Side-chain changes in a nanobody designed against a DUF2000 protein

The target is a DUF2000 domain-containing protein from Bacillota: MSIEENKCVMIIDSTLPLGLIANTSAILGITLGHKLNSIIGEDLIDASQTKHLGITNIPIPILNGSTTTIHEVLEKIKNNNWNDLVIVDFSNTAQTCKDYQIYKEKVKSIPSAMFQYLGIGLYGSSRKINKLTGNMPLLR

The starting binder is a nanobody: QVQLVESGGGLVQPGRSLRLSCAASGYTFSNYVMAWYRQAPGKQRELVASILTPTRTYYADSVKGRFTISRDNGKNTVYLQMNSLKPEDTAVYYCNVGAGGYWGQGTQVTVSS

Folding the sequences together gives this model.
């Protein structure tokens, strides 16, 4: 019996300014860390007896993308009925809102095809993640 | 800094066609979702059509089969070809970029006998 390997990736619009790329990945990482109980390692004690908080225990490669490639990936997930994948998104709608209640109301009026995505985070079976992202280069 | 300028509106008889244009200045729009909205008097602004690529488009049910959105990234221009116009298409039509980021000033379309 084998345990299916899981993988986490981010796809981020490579045309964004460096600060926005960094912020997008941080926001996606916060939600992924909250939603995924098993991806944060335990706290550690070093040789000087100093405590270090646990961090992610899996790699999270960041892939070079665009709003177009993000839409393509999301469409493939929908068409394959892969409801088991964990998906978090971040768009210019989210980025430009001052507070979450404004963001909440704006999202109600936006069709899925209309989002200007800055990035997404994906988690699930390595087979599915590789099928979605296997042709994408790392963000350099 | 970013400006969107709509043109091509006017008064037309039912069953006729119009082509709206939206010229963008200030940056390249090839990486952005572009859209047309419309607002009739006394009504809420509604999405008509959007485009990211020639194969990634969205149309409101009320215009499917009659309207076609397209873009020319070389000219930073988005178009709305409106065929088989009906009186209920009467509205001010607005160009939009980035899912509500920037708006044009609008162009009036009136469909009337």
């Amino acid at each position: 019996m084998s345990i299916e390997e899981n993988k986490c990736v981010m796809i981020i619009d490579s045309t964004l300014p460096l600060g926005l790329i960094a912020n997008t990945s941080a926001i996606l990482g916060i939600t992924l860390g909250h939603k995924l109980n098993s991806i944060i390692g335990e706290d550690l004690i070093d040789a000087s007896q100093t405590k270090h908080l646990g961090i992610t225990n899996i790699p999270i490669p960041i892939l070079n993308g665009s709003t177009t490639t993000i839409h393509e990936v999301l469409e493939k997930i929908k068409n394959n009925n892969w409801n088991d994948l964990v998906i978090v998104d971040f768009s210019n709608t989210a980025q430009t809102c001052k507070d979450y209640q404004i963001y909440k109301e704006k999202v109600k009026s936006i069709p899925s095809a209309m989002f200007q995505y800055l990035g997404i985070g994906l988690y699930g079976s390595s087979r599915k993640i590789n099928k979605l992202t296997g042709n994408m280069p790392l963000l350099r | 800094q970013v400006q969107l300028v709509e043109s091509g509106g006017g008064l037309v008889q039912p069953g006729r066609s119009l082509r709206l244009s939206c010229a963008a200045s200030g940056y390249t729009f090839s990486n952005y979702v572009m859209a047309w909205y419309r607002q009739a008097p006394g009504k809420q602004r509604e999405l008509v059509a959007s485009i990211l690529t020639p194969t990634r488009t969205y149309y409101a049910d009320s215009v499917k089969g009659r309207f076609t959105i397209s873009r020319d990234n070389g000219k930073n221009t988005v178009y709305l070809q409106m065929n088989s116009l009906k009186p209920e298409d009467t509205a001010v039509y607005y160009c939009n970029v980035g899912a509500g980021g920037y708006w044009g000033q609008g162009t009036q379309v009136t469909v009337s006998s």

The site centres on target Met114, which lies against binder Val33, Tyr37, Leu47 and Ser50. The binder's CDR1 loop meets target Gln116, CDR2 reaches the helix bearing target Thr67 to Glu75, and CDR3 contacts target Asn92. Numbering runs sequentially along each chain and follows no antibody scheme. All structures and binding outcomes here are computed, not measured. Each step mutates the parent sequence, meaning the best binder so far.

The first step is Ser50Thr+Thr53Ser, in CDR2. Ser50 rests against target Met114, while Thr53 grazes target Thr68. The variant ranks far worse, and no reliable complex is predicted. An extra methyl group may crowd the methionine, although neither mutation is tested alone.

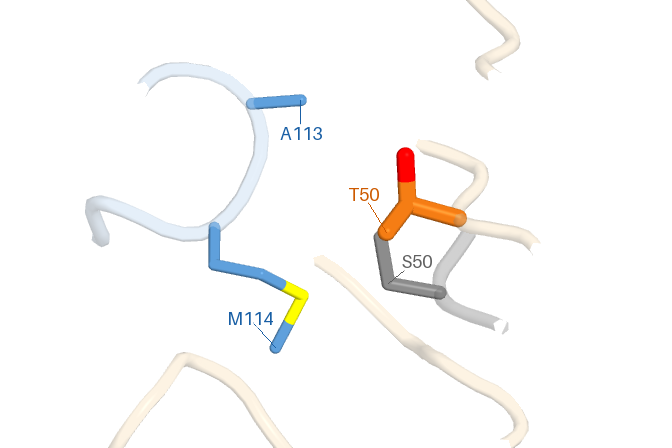
Ser50Thr near target Ala113 and Met114, with the old side chain gray, the new one orange and target residues blue. These views use one predicted model apiece and draw its polar contacts as dashes; only those that persist from model to model count as bonds in the text.

Ala35Ile+Leu52Val alters a CDR1 alanine that brushes target Met114 and a CDR2 leucine lying on target Thr67 and Thr68. Predicted binding is much weaker, with no dependable placement of the binder. Isoleucine could overfill the space beside the methionine, or valine could fall short of the helix.

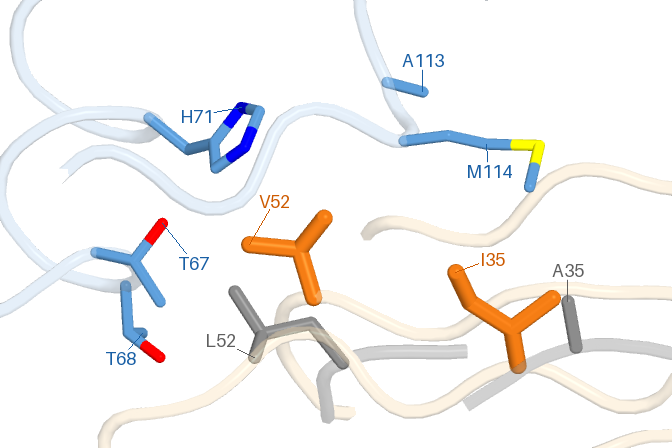
Ala35Ile+Leu52Val with target Thr67, Thr68, His71 and Met114.

Gly101Glu adds a side chain at a CDR3 position without any lasting target contact. The ranking is essentially unchanged, so the parent sequence stays. Glu101 hydrogen-bonds to target Asn92, but binder Asn31 loses its bonds to target Asp13 and Thr15, and the effects may cancel.

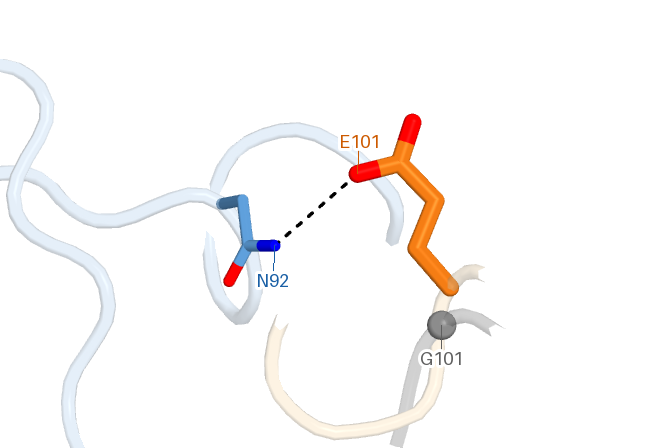
Gly101Glu beside target Asn92.

Also in CDR3, Ala99Lys replaces a residue in faint contact with target Asn92, Thr93, Met114 and Gln116. It ranks far lower and yields no trustworthy complex. A long, charged side chain probably fits poorly among these uncharged neighbours.

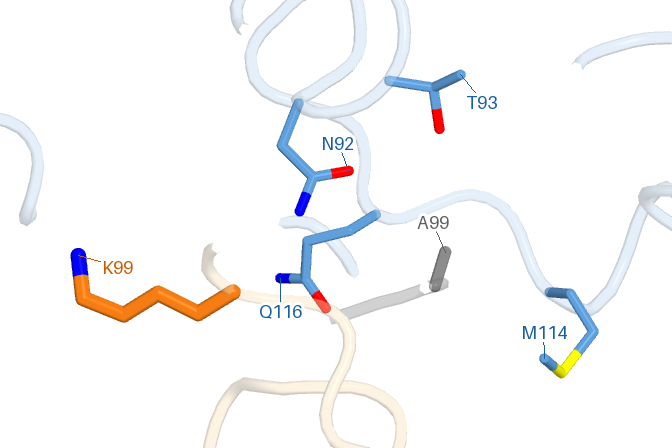
Ala99Lys laid onto the earlier design's pose, among target Asn92, Thr93, Met114 and Gln116.

Arg56Ile exchanges a CDR2 arginine that lies against target Glu72 and forms a salt bridge with target Glu75. The mutation is expected to enhance affinity and enters the parent sequence. Ile56 packs against target His71 and Ala113, while binder Asn31 gives up its bonds to target Asp13 and Thr15. Compact nonpolar packing may be worth more here than a salt bridge, which must compete with water.

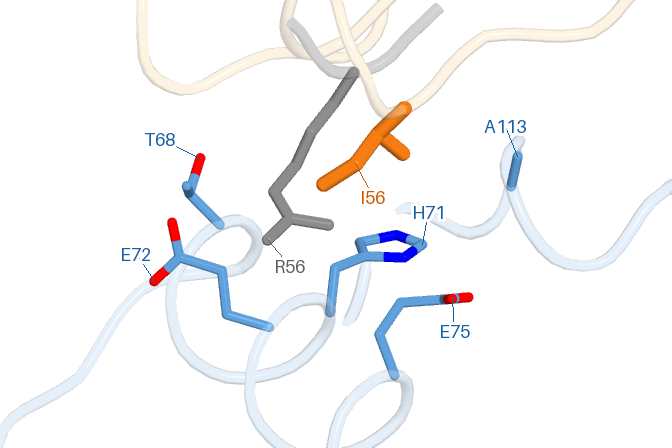
Arg56Ile with target His71, Glu72, Glu75 and Ala113.

Asn31Lys+Ser50Ile+Gly98Asp spans all three loops. Asn31 and Gly98 make backbone hydrogen bonds with target Gln116 and Asn92 respectively, and Ser50 meets target Met114. The variant comes out far behind in the prediction, without a credible binding arrangement. Every replacement is larger, so crowding is plausible, but its source cannot be assigned.

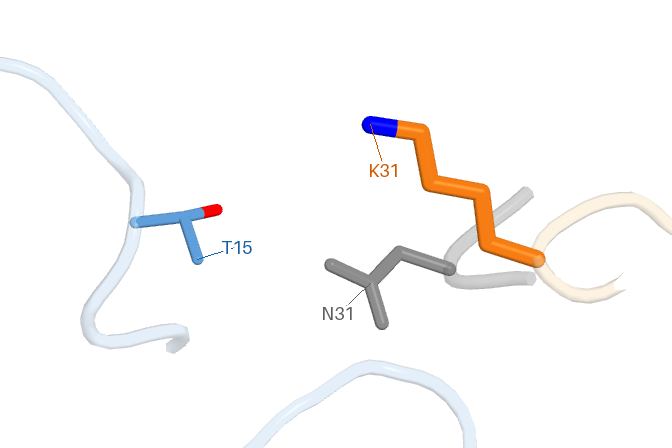
Asn31Lys near target Thr15.

Next comes Leu52Ile+Tyr58Phe+Gly101Glu. In CDR2, Leu52 now covers target Thr67, Thr68 and His71, and Tyr58 rests on target Pro111, while Gly101 still lacks a steady partner. The combination ranks better and becomes the parent sequence. Ile52 keeps target Thr68 and His71, Phe58 keeps the proline, and Glu101 only skims target Asn92. Elsewhere, binder Ala35 settles against target Met114, and binder Asn31 gains packing with target Ser66 and a hydrogen bond to target Thr68. This suggests a small reseating of the binder, for which no single mutation can be credited.

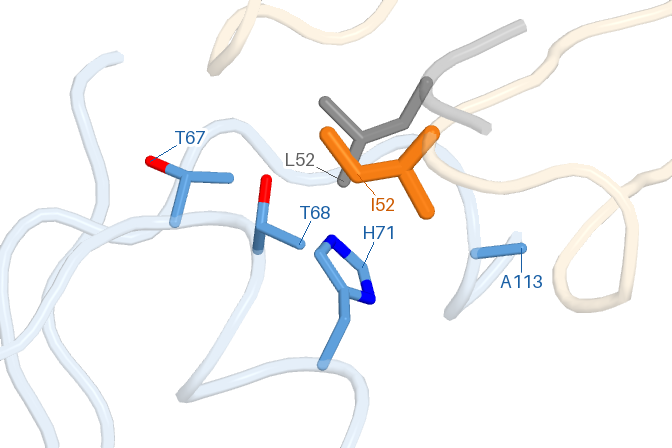
Leu52Ile with target Thr67, Thr68, His71 and Ala113.

Ile52Leu+Phe58Tyr+Ala99Tyr reverts the residues on target Thr68, His71 and Pro111, and enlarges the alanine loosely adjoining target Thr93 and Met114. It ranks much lower. Leu52 regains target Thr67, Tyr58 stays on the proline, and Tyr99 reaches target Ile110 and Met114. However, binder Ala35 loses its packing with target Met114, as does binder Ile56 with target Glu72. The reversions, the ring at position 99, or both may disturb the seating.

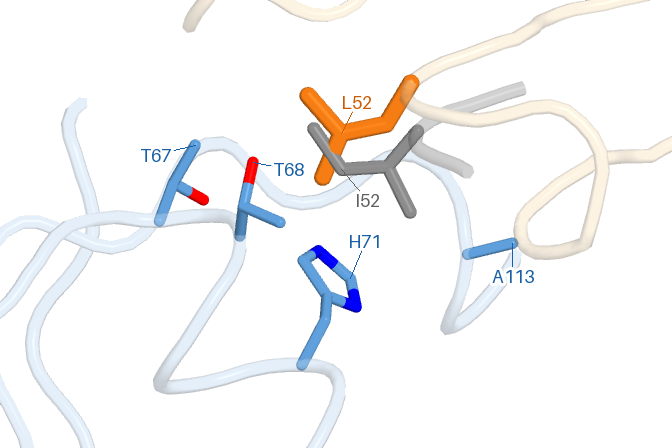
Ile52Leu beside target Thr67, Thr68, His71 and Ala113.

Ile52Leu+Ile56Leu changes shape at constant size. Ile52 contacts target Thr68 and His71, and Ile56 now contacts target His71, Glu72 and Glu75. Predicted binding is weaker. Leu52 adds target Thr67, Leu56 lacks the contact with target Glu72, and binder Ala35 again loses its packing with target Met114. Branching close to the backbone may suit this helix better at one or both positions.

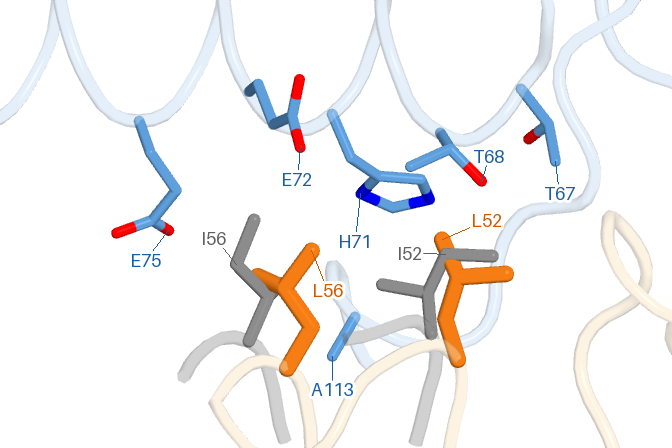
Ile52Leu+Ile56Leu with target Thr67, Thr68, His71, Glu72 and Glu75.

Ala99Leu, on its own, replaces the alanine that lightly touches target Asn92, Thr93, Met114 and Gln116. It is expected to reduce affinity. Leu99 packs against target Ile110 and Met114, but binder Ala35 no longer sits closely against the methionine. Added bulk seems to buy local contact at the cost of the neighbouring fit.

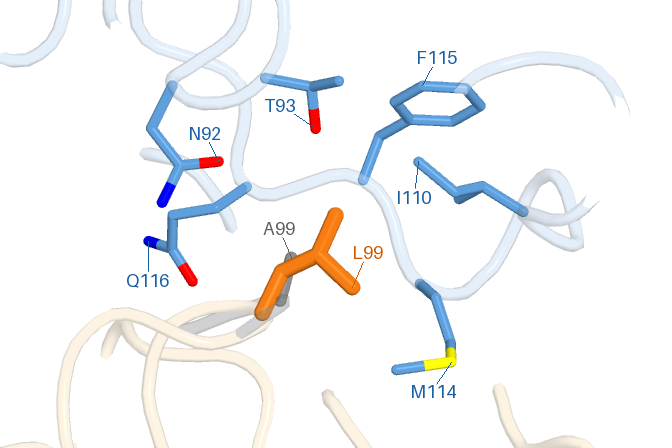
Ala99Leu among target Thr93, Ile110, Met114 and Gln116.

Val33Phe+Ile56Leu+Ala99Leu brings in CDR1 Val33, which lies on target Met114 and shares a backbone hydrogen bond with target Gln116. Ile56 lines the target helix, and Ala99 grazes the methionine. The variant ranks far worse and cannot be placed with confidence. Both leucines have appeared in lower-ranking designs, so any crowding by phenylalanine may be only part of the cause.

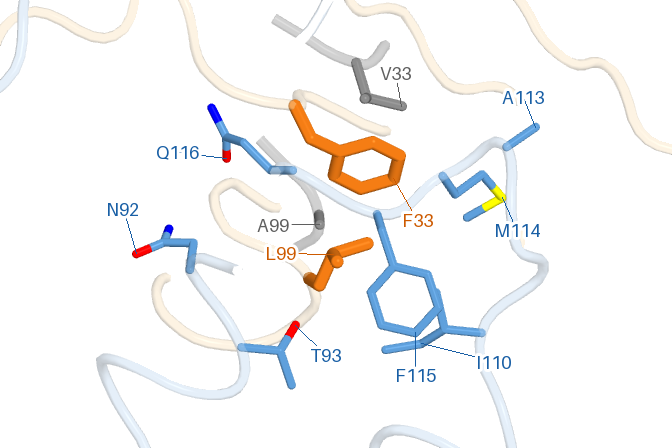
Val33Phe+Ala99Leu with target Ile110, Ala113, Met114 and Gln116.

Val33Leu adds just one carbon to that same partner of target Met114 and Gln116. Predicted binding is far weaker, and no reliable complex emerges. The position appears to have little spare room, and valine may also help hold the backbone in its bonding geometry.

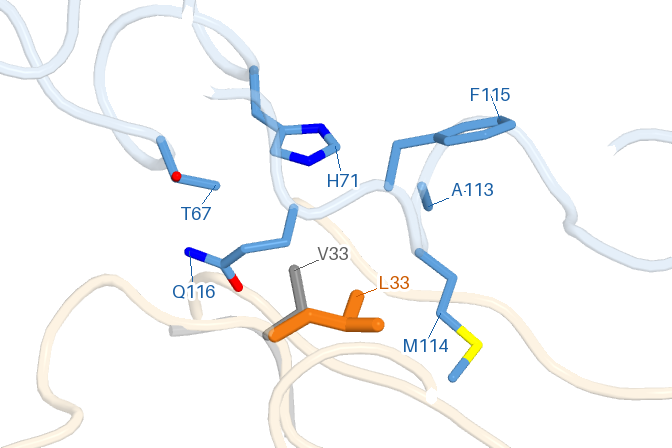
Val33Leu laid onto the earlier design's pose, near target Ala113, Met114 and Gln116.

Thr53Ile+Ala99Asn changes two lightly engaged residues: Thr53 skims target Thr68 and Glu72, and Ala99 skims target Asn92, Thr93, Met114 and Gln116. The pair comes out ahead in the prediction and is carried forward. Ile53 packs against target Glu72, while Asn99 hydrogen-bonds to target Thr93 and rests on target Met114. Isoleucine can cover the carbon stem of a glutamate, and a short amide suits a threonine hydroxyl, so either mutation or both may contribute.

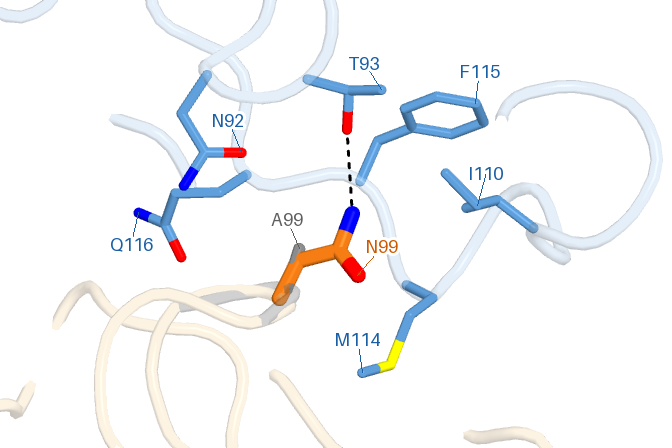
Ala99Asn among target Asn92, Thr93, Met114 and Gln116.

Asn31Ser+Gly98Gln+Glu101His follows. Asn31 engages target Ser66, Thr68 and Gln116, and Gly98 makes a backbone bond with target Asn92, which Glu101 brushes. This design ranks much lower, with no convincing placement. Shortening residue 31 or filling the space at glycine could be responsible, but there are no dependable contacts to decide the matter.

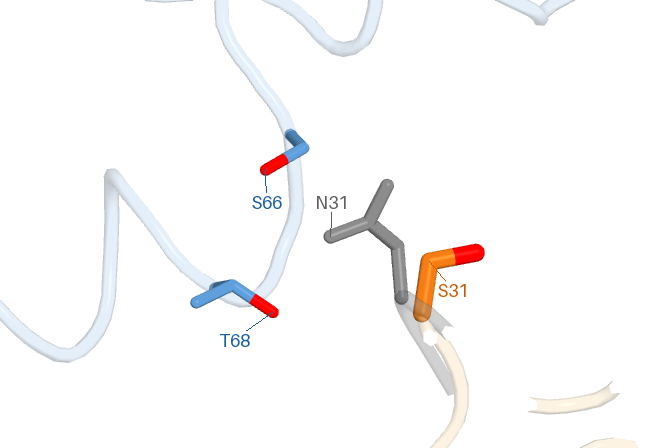
Asn31Ser beside target Ser66 and Thr68.

Ile53Phe puts an aromatic ring where isoleucine meets target Glu72. It is expected to reduce affinity greatly, and the binder's position becomes uncertain. The rigid ring is probably too large to lie against the helix here.

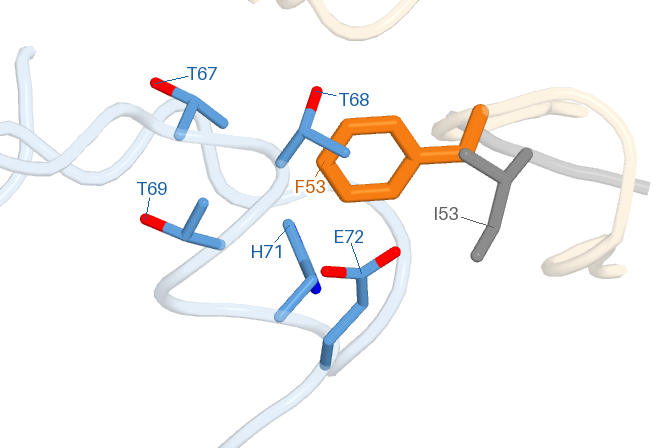
Ile53Phe laid onto the earlier design's pose, near target Thr68, His71 and Glu72.

Gly98Phe+Asn99Ser replaces the glycine bonded to target Asn92 and the asparagine engaging target Thr93 and Met114. The pair falls far behind in the prediction. Phe98 lies against target Asn92 and Gln116, but the backbone bond is gone. Ser99 merely grazes target Asn92 and Met114, and binder Ala35 loses its packing with the methionine. The new aromatic contact apparently cannot repay these losses.

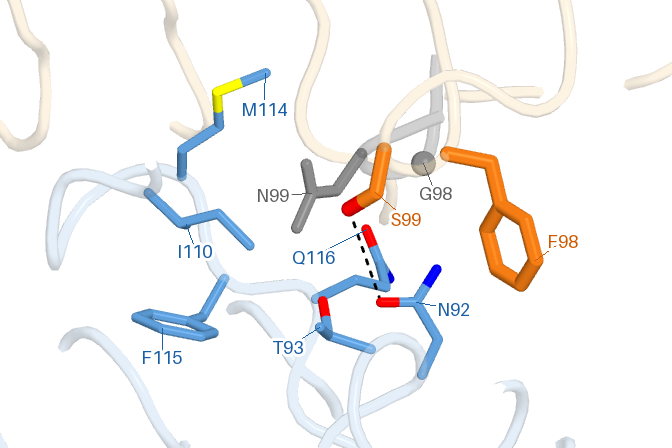
Gly98Phe+Asn99Ser with target Asn92, Thr93, Met114 and Gln116.

Asn31His+Asn99Trp substitutes rings for two amides, hydrogen-bonded to target Thr68 and Thr93 respectively. Predicted binding is much weaker, with no well-defined complex. Crowding by tryptophan would agree with the other large residues tried at position 99, though histidine may also contribute.

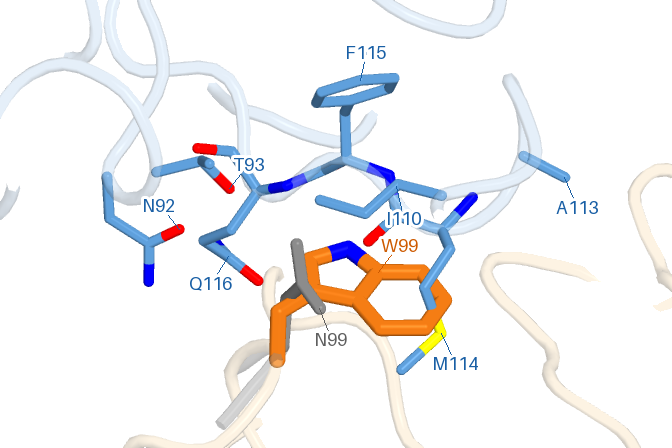
Asn99Trp laid onto the earlier design's pose, among target Thr93, Ile110, Met114 and Gln116.

The best design overall carries Leu52Ile+Thr53Ile+Arg56Ile+Tyr58Phe+Ala99Asn+Gly101Glu. It ranks far higher than the starting nanobody, and its interface is predicted with moderate confidence.

Its sequence is: QVQLVESGGGLVQPGRSLRLSCAASGYTFSNYVMAWYRQAPGKQRELVASIIIPTITFYADSVKGRFTISRDNGKNTVYLQMNSLKPEDTAVYYCNVGNGEYWGQGTQVTVSS

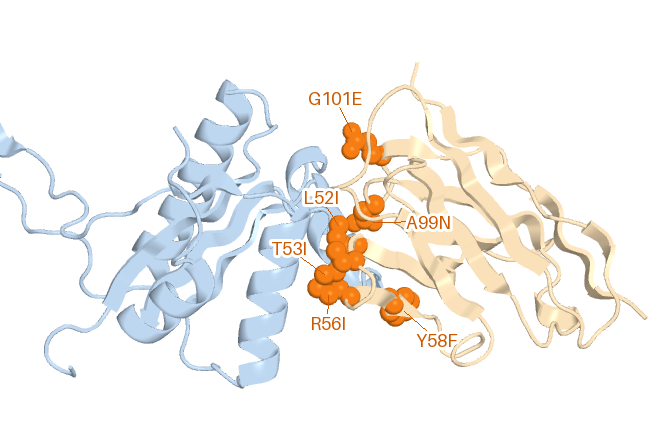
The final complex, with the target pale blue, the binder pale orange and side chains that differ from the start as orange spheres.

The predictions favor a binder that fits closely around target Met114, using Val33, a small Ala35, framework Tyr37 and Leu47, and Asn99, whose short amide also bonds to target Thr93. Backbone hydrogen bonds flank this centre, linking binder Asn31 and Val33 to target Gln116 and binder Gly98 to target Asn92. Binder Asn31 also bonds to target Thr68, while the rings of binder Tyr32 and Phe58 cover target Gln116 and Pro111. Along the target helix, despite its glutamates, the favored design presents compact, nonpolar isoleucines at positions 52, 53 and 56, although only Arg56Ile shows a gain in isolation.

The clearest things to avoid in the binder are leucine at 33, phenylalanine at 53, and lysine or leucine at 99. Larger residues at 35, 50 and 98, and replacements of Asn31, are disfavored too, but on the evidence of combinations only. Above all, the predictions favor modest side chains that preserve the fit around target Met114 over bulky ones that add contacts of their own.